Side-chain requirements of a nanobody designed against RaiA

The starting design was a nanobody of 118 residues, modelled against a largely helical face of the ribosome-associated translation inhibitor RaiA from Pseudomonadota. All structures were predicted, and every judgement of binding was computed from them rather than measured.

Target sequence: MQRPIQITFKDIPHSDAVETHIREKAAKLETFYPNIIGCHVTVELPHKHHHQGKQHNVRIDIKVPGSEIVVNRDKHEDIYVALRDAFDAAKRQVEEYGRKQRGDEASREKPATGGREPTED

Starting design: QWQLVESGGGLVQAGGSLRLSCTASGFSISGMLLGWYRQTAGNEREWVAFIEPSGGTLYADSVKGRFTISRDNAKNTVYLQMNSLKPEDTAVYYCAAVSDRGGIEEHWGQGTPVTVSS

Computed backbone of the complex, before any changes:
């Protein structure tokens, strides 16, 4: 395990169960790219001004080698839907990063011949 | 008053099965994250399974493939079907319901003991 997952509850009461839920969704994310350096999930219920509905914001910051992936899902009435949508988007972006990383590593591991087109082997 | 009550625990031989039930009274489980935890003497409570309001499920690696969580919102009840039980599954099992209405609220049951004999 690289870094512990950081979870921040901003302007919303802390919940061990929601924290565990987030940790387990993040653990599934590692199955797609096990070299994730760190993951920070922020869940907030911004101070409402009388709106009657819950407007949760979910942010996922994923640190990978040489980059950072950020996902936001704002103004969601259901925290579990917000979390699902955020993690689904994070999964897609981590998968895309992993494909690029494997391609970049393959290019870097082959001897450079200078000024070459991207289709070389 | 608001309560979660577990039932279905007991003594079972290794390889056997049990079905735990947890029924809410005083509130509705609809829209809530539901879960099962377990605890052995002298240890921290260990997460076992979650079922999301939409029906999505998550399991701890130690129980994956053997346990199934389900919910019946009409009966205000969450279930844990435990198959292929091992002595390591011996614990007090707790259910939890976590609301997202007006903020995060947690409700916990009192626990039901499960003993798996070898």
């Amino acid at each position: 395990m690289q870094r512990p997952i950081q979870i921040t509850f901003k302007d919303i009461p802390h919940s061990d169960a929601v924290e565990t839920h987030i940790r387990e969704k993040a653990a599934k994310l590692e199955t797609f790219y096990p070299n994730i350096i760190g993951c920070h999930v922020t869940v907030e219920l911004p101070h409402k001004h009388h709106h009657q509905g819950k407007q949760h914001n979910v942010r996922i910051d994923i640190k990978v080698p040489g980059s950072e992936i950020v996902v936001n899902r704002d103004k969601h009435e259901d925290i579990y839907v917000a979390l699902r949508d955020a993690f689904d988007a994070a999964k897609r972006q981590v998968e895309e990063y992993g494909r690029k990383q494997r391609g970049d590593e393959a290019s870097r591991e082959k001897p450079a011949t200078g000024g070459r087109e991207p289709t070389e082997d | 008053q608001w309560q979660l009550v577990e039932s279905g625990g007991g003594l079972v031989q290794a390889g056997g099965s049990l079905r735990l039930s947890c029924t809410a009274s005083g509130f509705s489980i609809s829209g809530m994250l539901l879960g099962w935890y377990r605890q052995t003497a002298g240890n921290e409570r260990e997460w076992v399974a979650f079922i999301e309001p939409s029906g999505g499920t998550l399991y701890a690696d130690s129980v994956k493939g053997r346990f199934t969580i389900s919910r019946d919102n009409a009966k205000n009840t969450v279930y844990l079907q435990m198959n292929s039980l091992k002595p390591e599954d011996t614990a007090v099992y707790y259910c939890a319901a976590v609301s997202d209405r007006g903020g995060i609220e947690e409700h916990w049951g009192q626990g039901t003991p499960v003993t798996v004999s070898s």

Residues are numbered sequentially along each chain, not by an antibody scheme. The binder's Leu33 in CDR1, Phe50, Glu52, Pro53 and Leu58 in CDR2, and framework Trp47 together covered target Tyr80 and the helical stretch from Ala17 to Lys28. CDR3 lay alongside, reaching the target's Ser15, Lys54 and Ile79. Each variant was made from the best design up to that point, termed the baseline, and compared with it.

The first variant carried G102Y, at a CDR3 glycine that only grazed target Lys54. In the model, binding fell relative to the baseline. The tyrosine could not be placed reliably, so the cause was unclear, although the loop may need glycine's flexibility or small size.

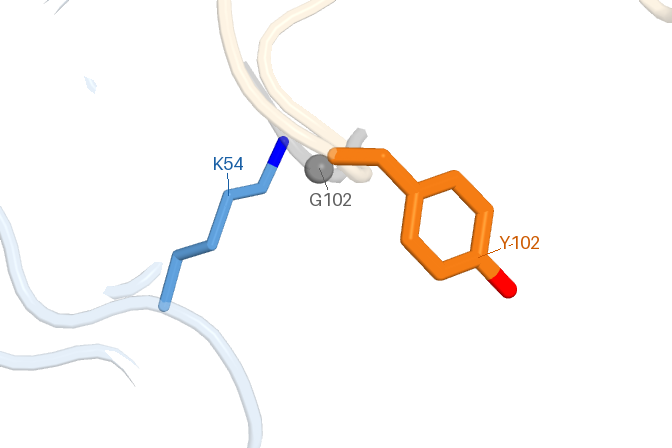
G102Y near target Lys54, with the old side chain in gray, the new one in orange and target residues in blue. Each close-up shows one of several predicted models, with close polar atoms joined by dashes; the text counts only contacts that most of the models share.

L33M replaced the CDR1 leucine that rested against target His21 and Tyr80. Set against the baseline, this variant was predicted to bind more weakly, and its pose was uncertain. Methionine is also hydrophobic, which suggested that leucine's branched shape mattered.

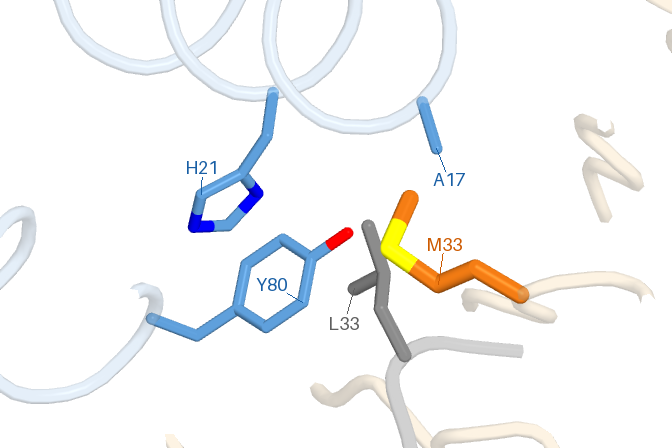
L33M with target Ala17, His21 and Tyr80.

S54D altered a CDR2 serine that had no consistent contact with RaiA. The change appeared to help predicted binding. Asp54 formed a salt bridge with target Arg84, and binder Asp100 gained a hydrogen bond to target His56. Pairing a previously unused position with a nearby positive charge probably explained the gain, and S54D entered the baseline.

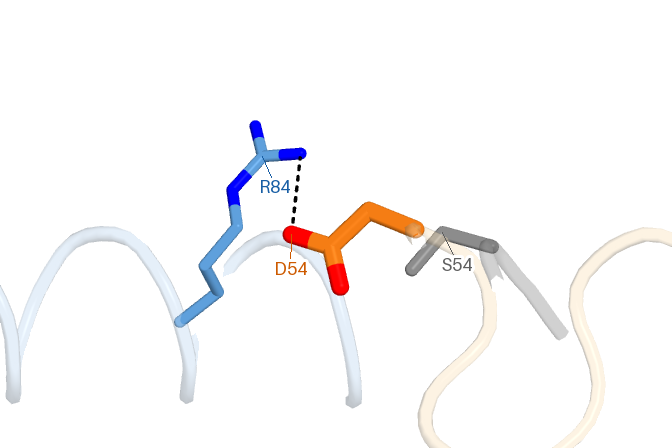
S54D with target Arg84.

F50K put lysine in place of the CDR2 phenylalanine lying on target Ala17, Thr20 and His21. The substitution sharply reduced predicted affinity and left no dependable pose. A flexible, charged chain was presumably a poor replacement for a flat nonpolar ring against the helix.

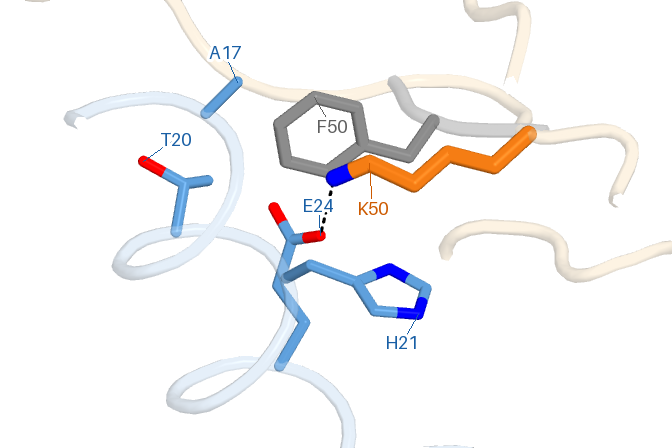
F50K with target Ala17, Thr20, His21 and Glu24.

P53R exchanged the CDR2 proline that sat against target Tyr80. Adding it to the baseline greatly loosened the modelled grip. The arginine's contacts could not be assigned, but proline both packs well on aromatic rings and restrains a loop, and either property may have been missed.

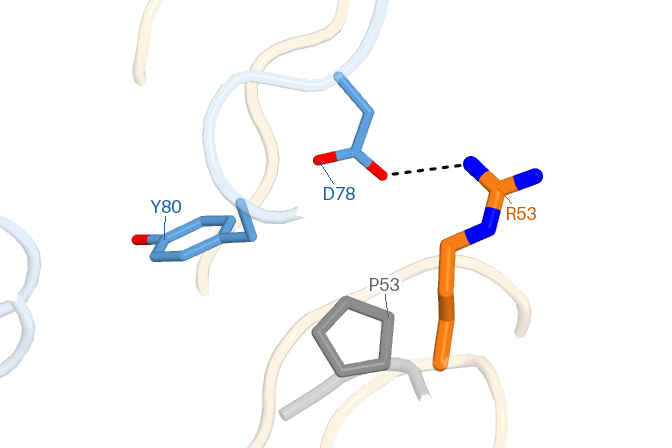
P53R with target Asp78 and Tyr80.

F50Y added a hydroxyl to the binder ring that covered target Ala17, Thr20 and His21. The result was a steep decline in computed binding, with no trustworthy pose. Taken with F50K, this suggested a close-fitting site that accommodated polar groups poorly, even when the ring was retained.

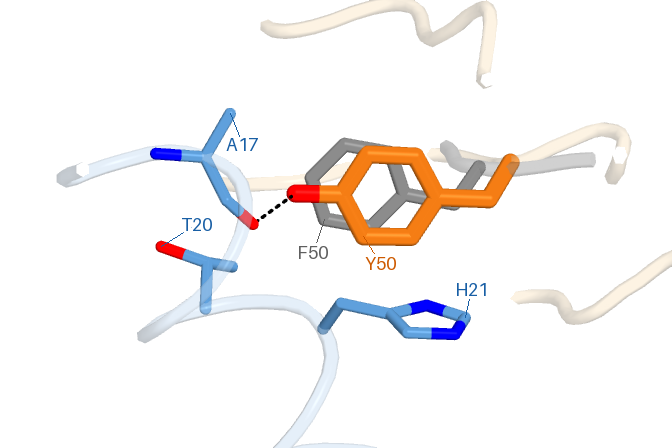
F50Y with target Ala17, Thr20 and His21.

L33N introduced an amide where the binder's leucine met target His21 and Tyr80. According to the model, binding dropped far below the baseline. No reliable arrangement emerged, but asparagine is roughly similar to leucine in shape, so its polarity was the likelier problem.

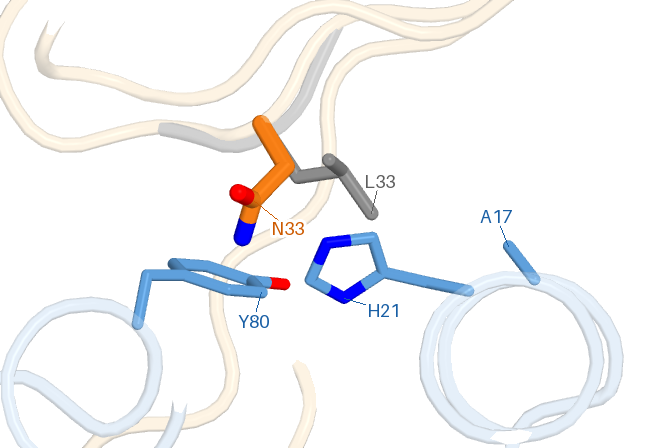
L33N laid onto the earlier design's pose, with target Ala17, His21 and Tyr80.

V98M lengthened a CDR3 residue that made a backbone hydrogen bond with target Tyr80. Compared with the baseline, the variant was expected to bind much more weakly, and its placement was unresolved. Because the original contact involved the backbone, valine's compact side chain may have served indirectly, by supporting the loop.

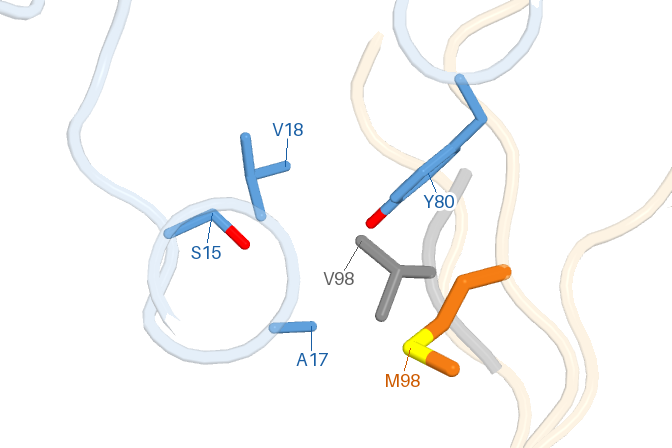
V98M with target Ser15, Ala17, Val18 and Tyr80.

L33R placed arginine at the binder position that touched target His21 and Tyr80. This change seemed to hurt predicted binding severely. The model gave no firm pose, and a long, charged side chain was probably difficult to bury beside the two target rings.

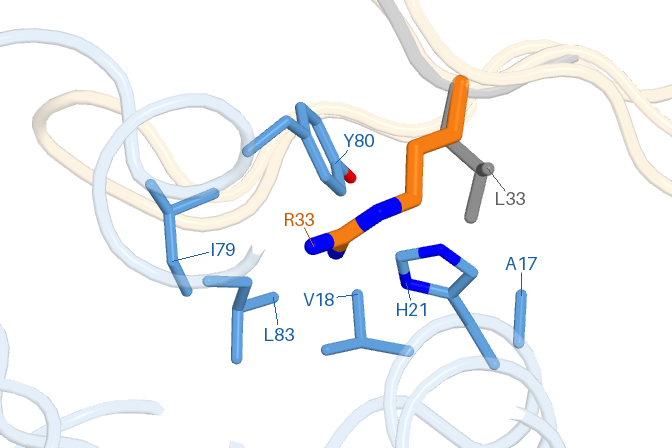
L33R laid onto the earlier design's pose, with target Ala17, Val18, His21, Ile79, Tyr80 and Leu83.

G31V added a branched side chain to a CDR1 glycine that just brushed target Tyr80. The substitution lowered computed affinity. Val31 made only glancing contact with target Asp78 and Tyr80. Binder Leu58 gained packing against target Glu24, but binder Glu106 lost its packing against target Ser15 and its hydrogen bond to the backbone of target Asp16. The extra bulk may have shifted the binder while adding little contact of its own.

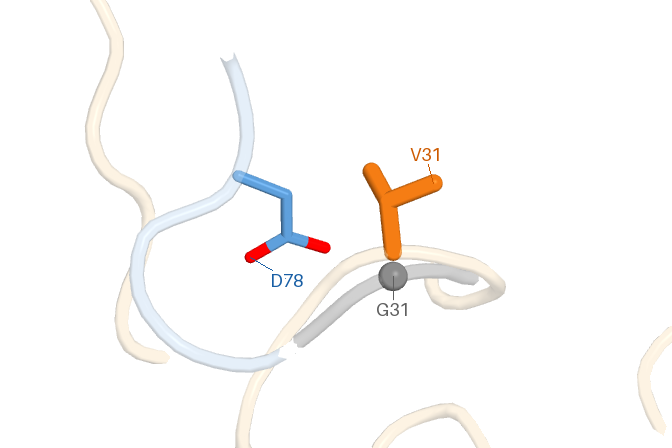
G31V with target Asp78.

G31A gave the same glycine, at the edge of target Tyr80, a methyl group. Introducing it left the modelled grip about the same, and it was not retained. Ala31 still only skimmed the tyrosine, while binder Asp100 lost its hydrogen bond to target His56 at no evident cost.

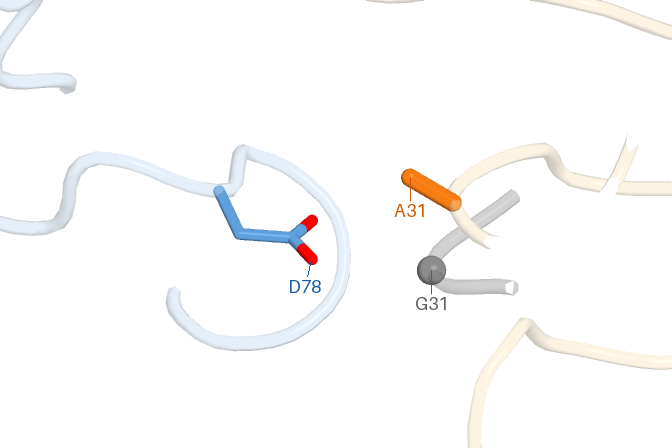
G31A with target Asp78.

G31S placed a small polar residue at this marginal contact with target Tyr80. The outcome was essentially no change in predicted binding, and glycine was kept. Ser31 remained peripheral, binder Asp100 lost its bond to target His56, and binder Glu106 no longer packed against target Ser15. Position 31 thus appeared to tolerate small side chains without benefiting from them.

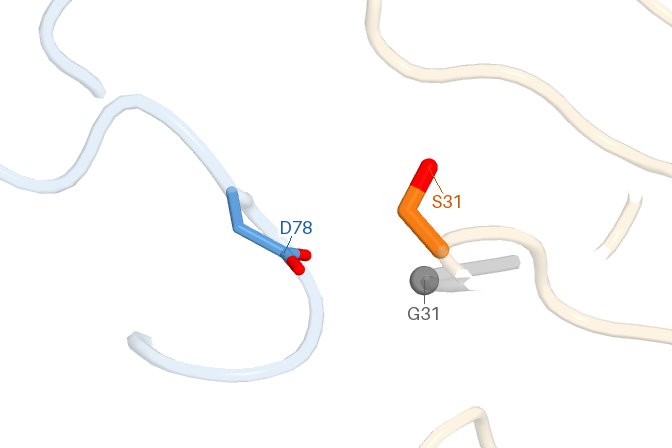
G31S with target Asp78.

E52I replaced the CDR2 glutamate that lay against and hydrogen-bonded to target His21 and formed a salt bridge with target Lys25. Modelled binding moved far below the baseline, and no pose could be trusted. Isoleucine can make neither polar interaction, which probably accounted for the loss.

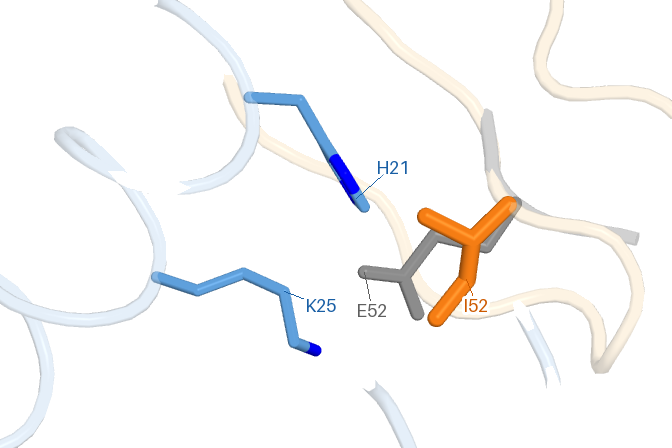
E52I laid onto the earlier design's pose, with target His21 and Lys25.

L33A shortened the binder leucine adjoining target His21 and Tyr80. Relative to the baseline, this variant was predicted to bind far more weakly. Its geometry was uncertain, but alanine probably left the space underfilled. Methionine, the only large hydrophobic replacement tried here, had carried a milder penalty, albeit against an earlier baseline.

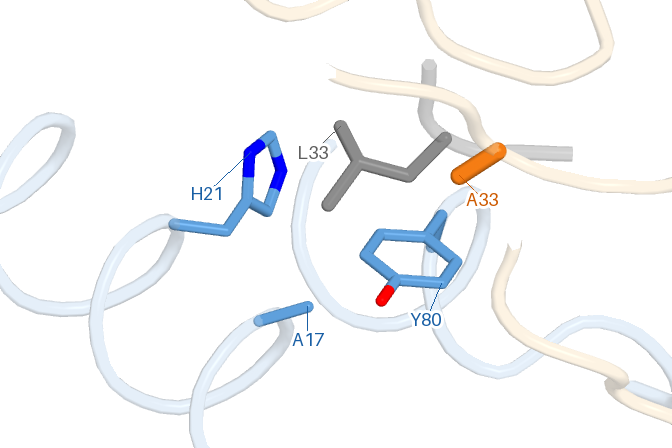
L33A with target Ala17, His21 and Tyr80.

E106Q neutralized a CDR3 glutamate that packed against target Ser15 and Ala17 and hydrogen-bonded to the target's Ser15 and its backbone at Asp16 and Ala17. The change appeared to impair binding in the model. Gln106 kept only the hydrogen bond to Ser15, and the bond from binder Asp100 to target His56 also disappeared. Backbone NH groups are exposed at the start of a helix, so a carboxylate probably suited this site better than a neutral amide.

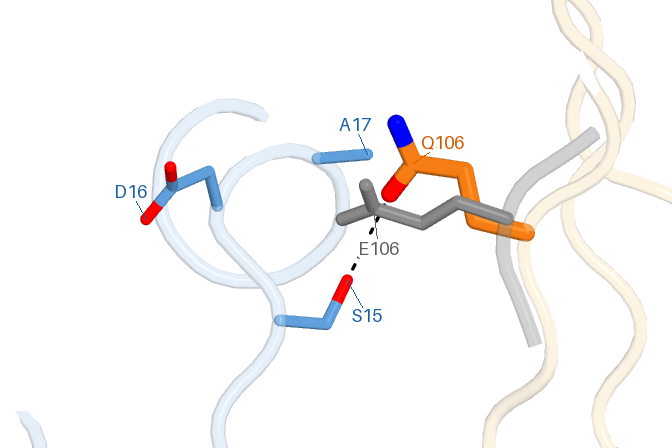
E106Q with target Ser15, Asp16 and Ala17.

S99R replaced a CDR3 serine that scarcely reached target Tyr80. The substitution greatly enhanced predicted affinity and joined S54D in the baseline. Arg99 itself made no persistent contact with RaiA, but its neighbours changed theirs. Binder Arg101 gained packing and a salt bridge with target Glu77. Binder Asp100 exchanged its earlier hydrogen bond to the backbone of target Ile79 for one between the two backbones, and no longer sat near the like charge of target Asp78. Binder Val98 lost its backbone bond with target Tyr80. The benefit therefore seemed indirect, perhaps arising from a loop conformation better matched to this acidic patch, although the contacts did not show how arginine would produce it.

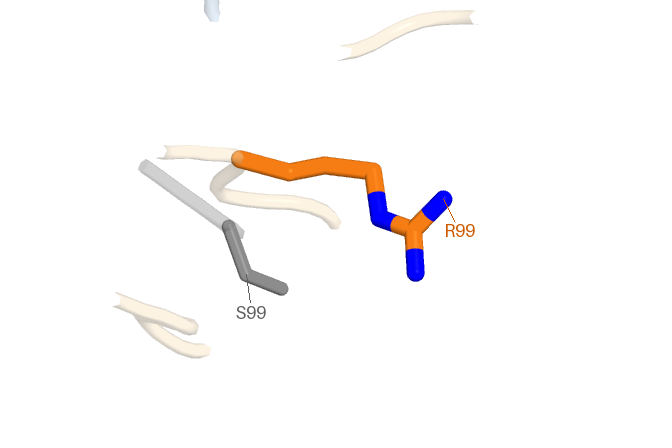
S99R, with no target residue close enough to be drawn.

D100S altered the CDR3 aspartate, which now packed against target His56 and Ile79, hydrogen-bonded to the histidine and shared a backbone bond with the isoleucine. Adding this mutation left the expected grip about unchanged, and it was not carried forward. Ser100 kept the backbone bond, hydrogen-bonded to target Asp78 and touched target Tyr80, while binder Ile104 gained packing against target Ile12, Val18 and Ile79. Gains and losses apparently balanced, implying that the negative charge was dispensable.

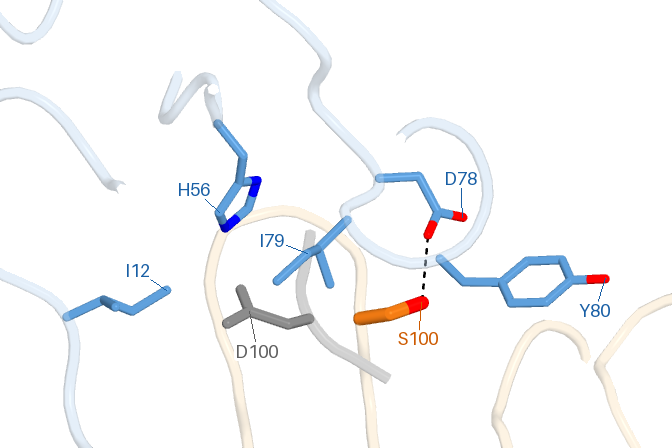
D100S with target Ile12, His56, Asp78, Ile79 and Tyr80.

D100M put a long nonpolar side chain in place of the same aspartate beside target His56 and Ile79. The result was an improvement in computed binding, and the mutation was kept. Met100 preserved the backbone bond and packed against target Val18, Ile79 and Tyr80. Binder Ile104 gained contact with target Phe9 and Val18, and binder Glu52 gained a hydrogen bond to target Tyr80. Since serine had removed the charge without benefit, the gain most likely came from filling hydrophobic space between the two target helices.

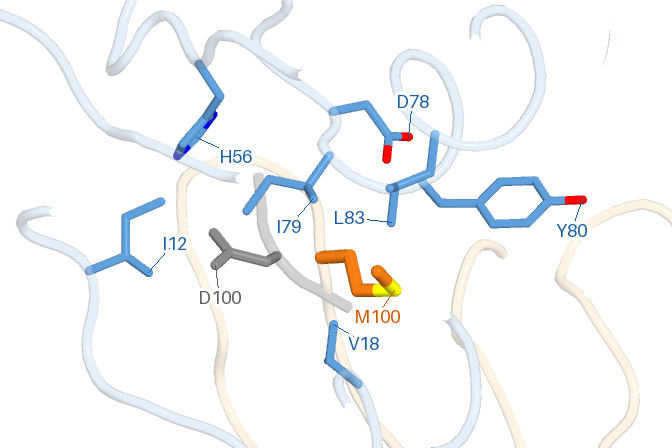
D100M with target Ile12, Val18, His56, Asp78, Ile79, Tyr80 and Leu83.

The highest-ranked design of the series combined S54D, S99R and D100M. Its interface was modelled with confidence, and it was predicted to bind far better than the starting design.

Final design: QWQLVESGGGLVQAGGSLRLSCTASGFSISGMLLGWYRQTAGNEREWVAFIEPDGGTLYADSVKGRFTISRDNAKNTVYLQMNSLKPEDTAVYYCAAVRMRGGIEEHWGQGTPVTVSS

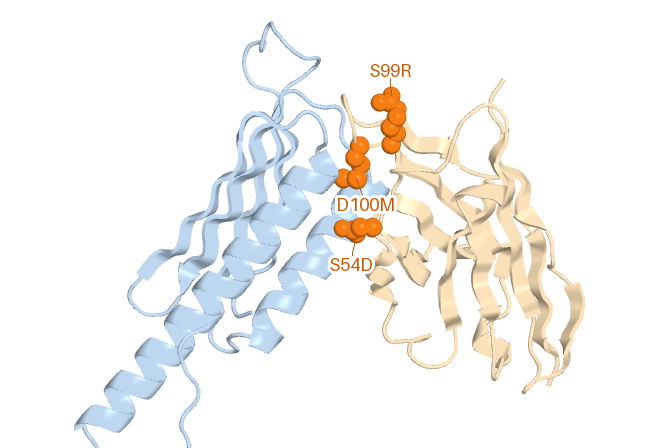
The whole final complex, with the target in pale blue, the binder in pale orange and the side chains that differ from the start as orange spheres.

Overall, the predictions favored a closely fitted nonpolar centre. Binder Leu33 against target His21, Phe50 on target Ala17, Thr20 and His21, and Pro53 against target Tyr80 each outranked every replacement tried. A long hydrophobic side chain was preferred at binder position 100, where it reached target Val18, Ile79 and Tyr80. The binder's Trp47, Leu58 and Ile104 supplied further packing but were not varied.

Around this centre, the predictions favored complementary polar groups: acidic residues at binder positions 52 and 54 for target Lys25 and Arg84, and glutamate at position 106 near target Ser15, although its bonds to the target backbone were absent from the final model. They also favored Arg99 in the binder, apparently for its effect on CDR3, whose Arg101 ultimately paired with target Glu77 and Asp78. In the binder, they argued against polar or undersized residues at position 33, charge or even an added hydroxyl at 50, a hydrophobic replacement at 52, arginine at 53, and bulkier side chains such as valine at 31, methionine at 98 and tyrosine at 102.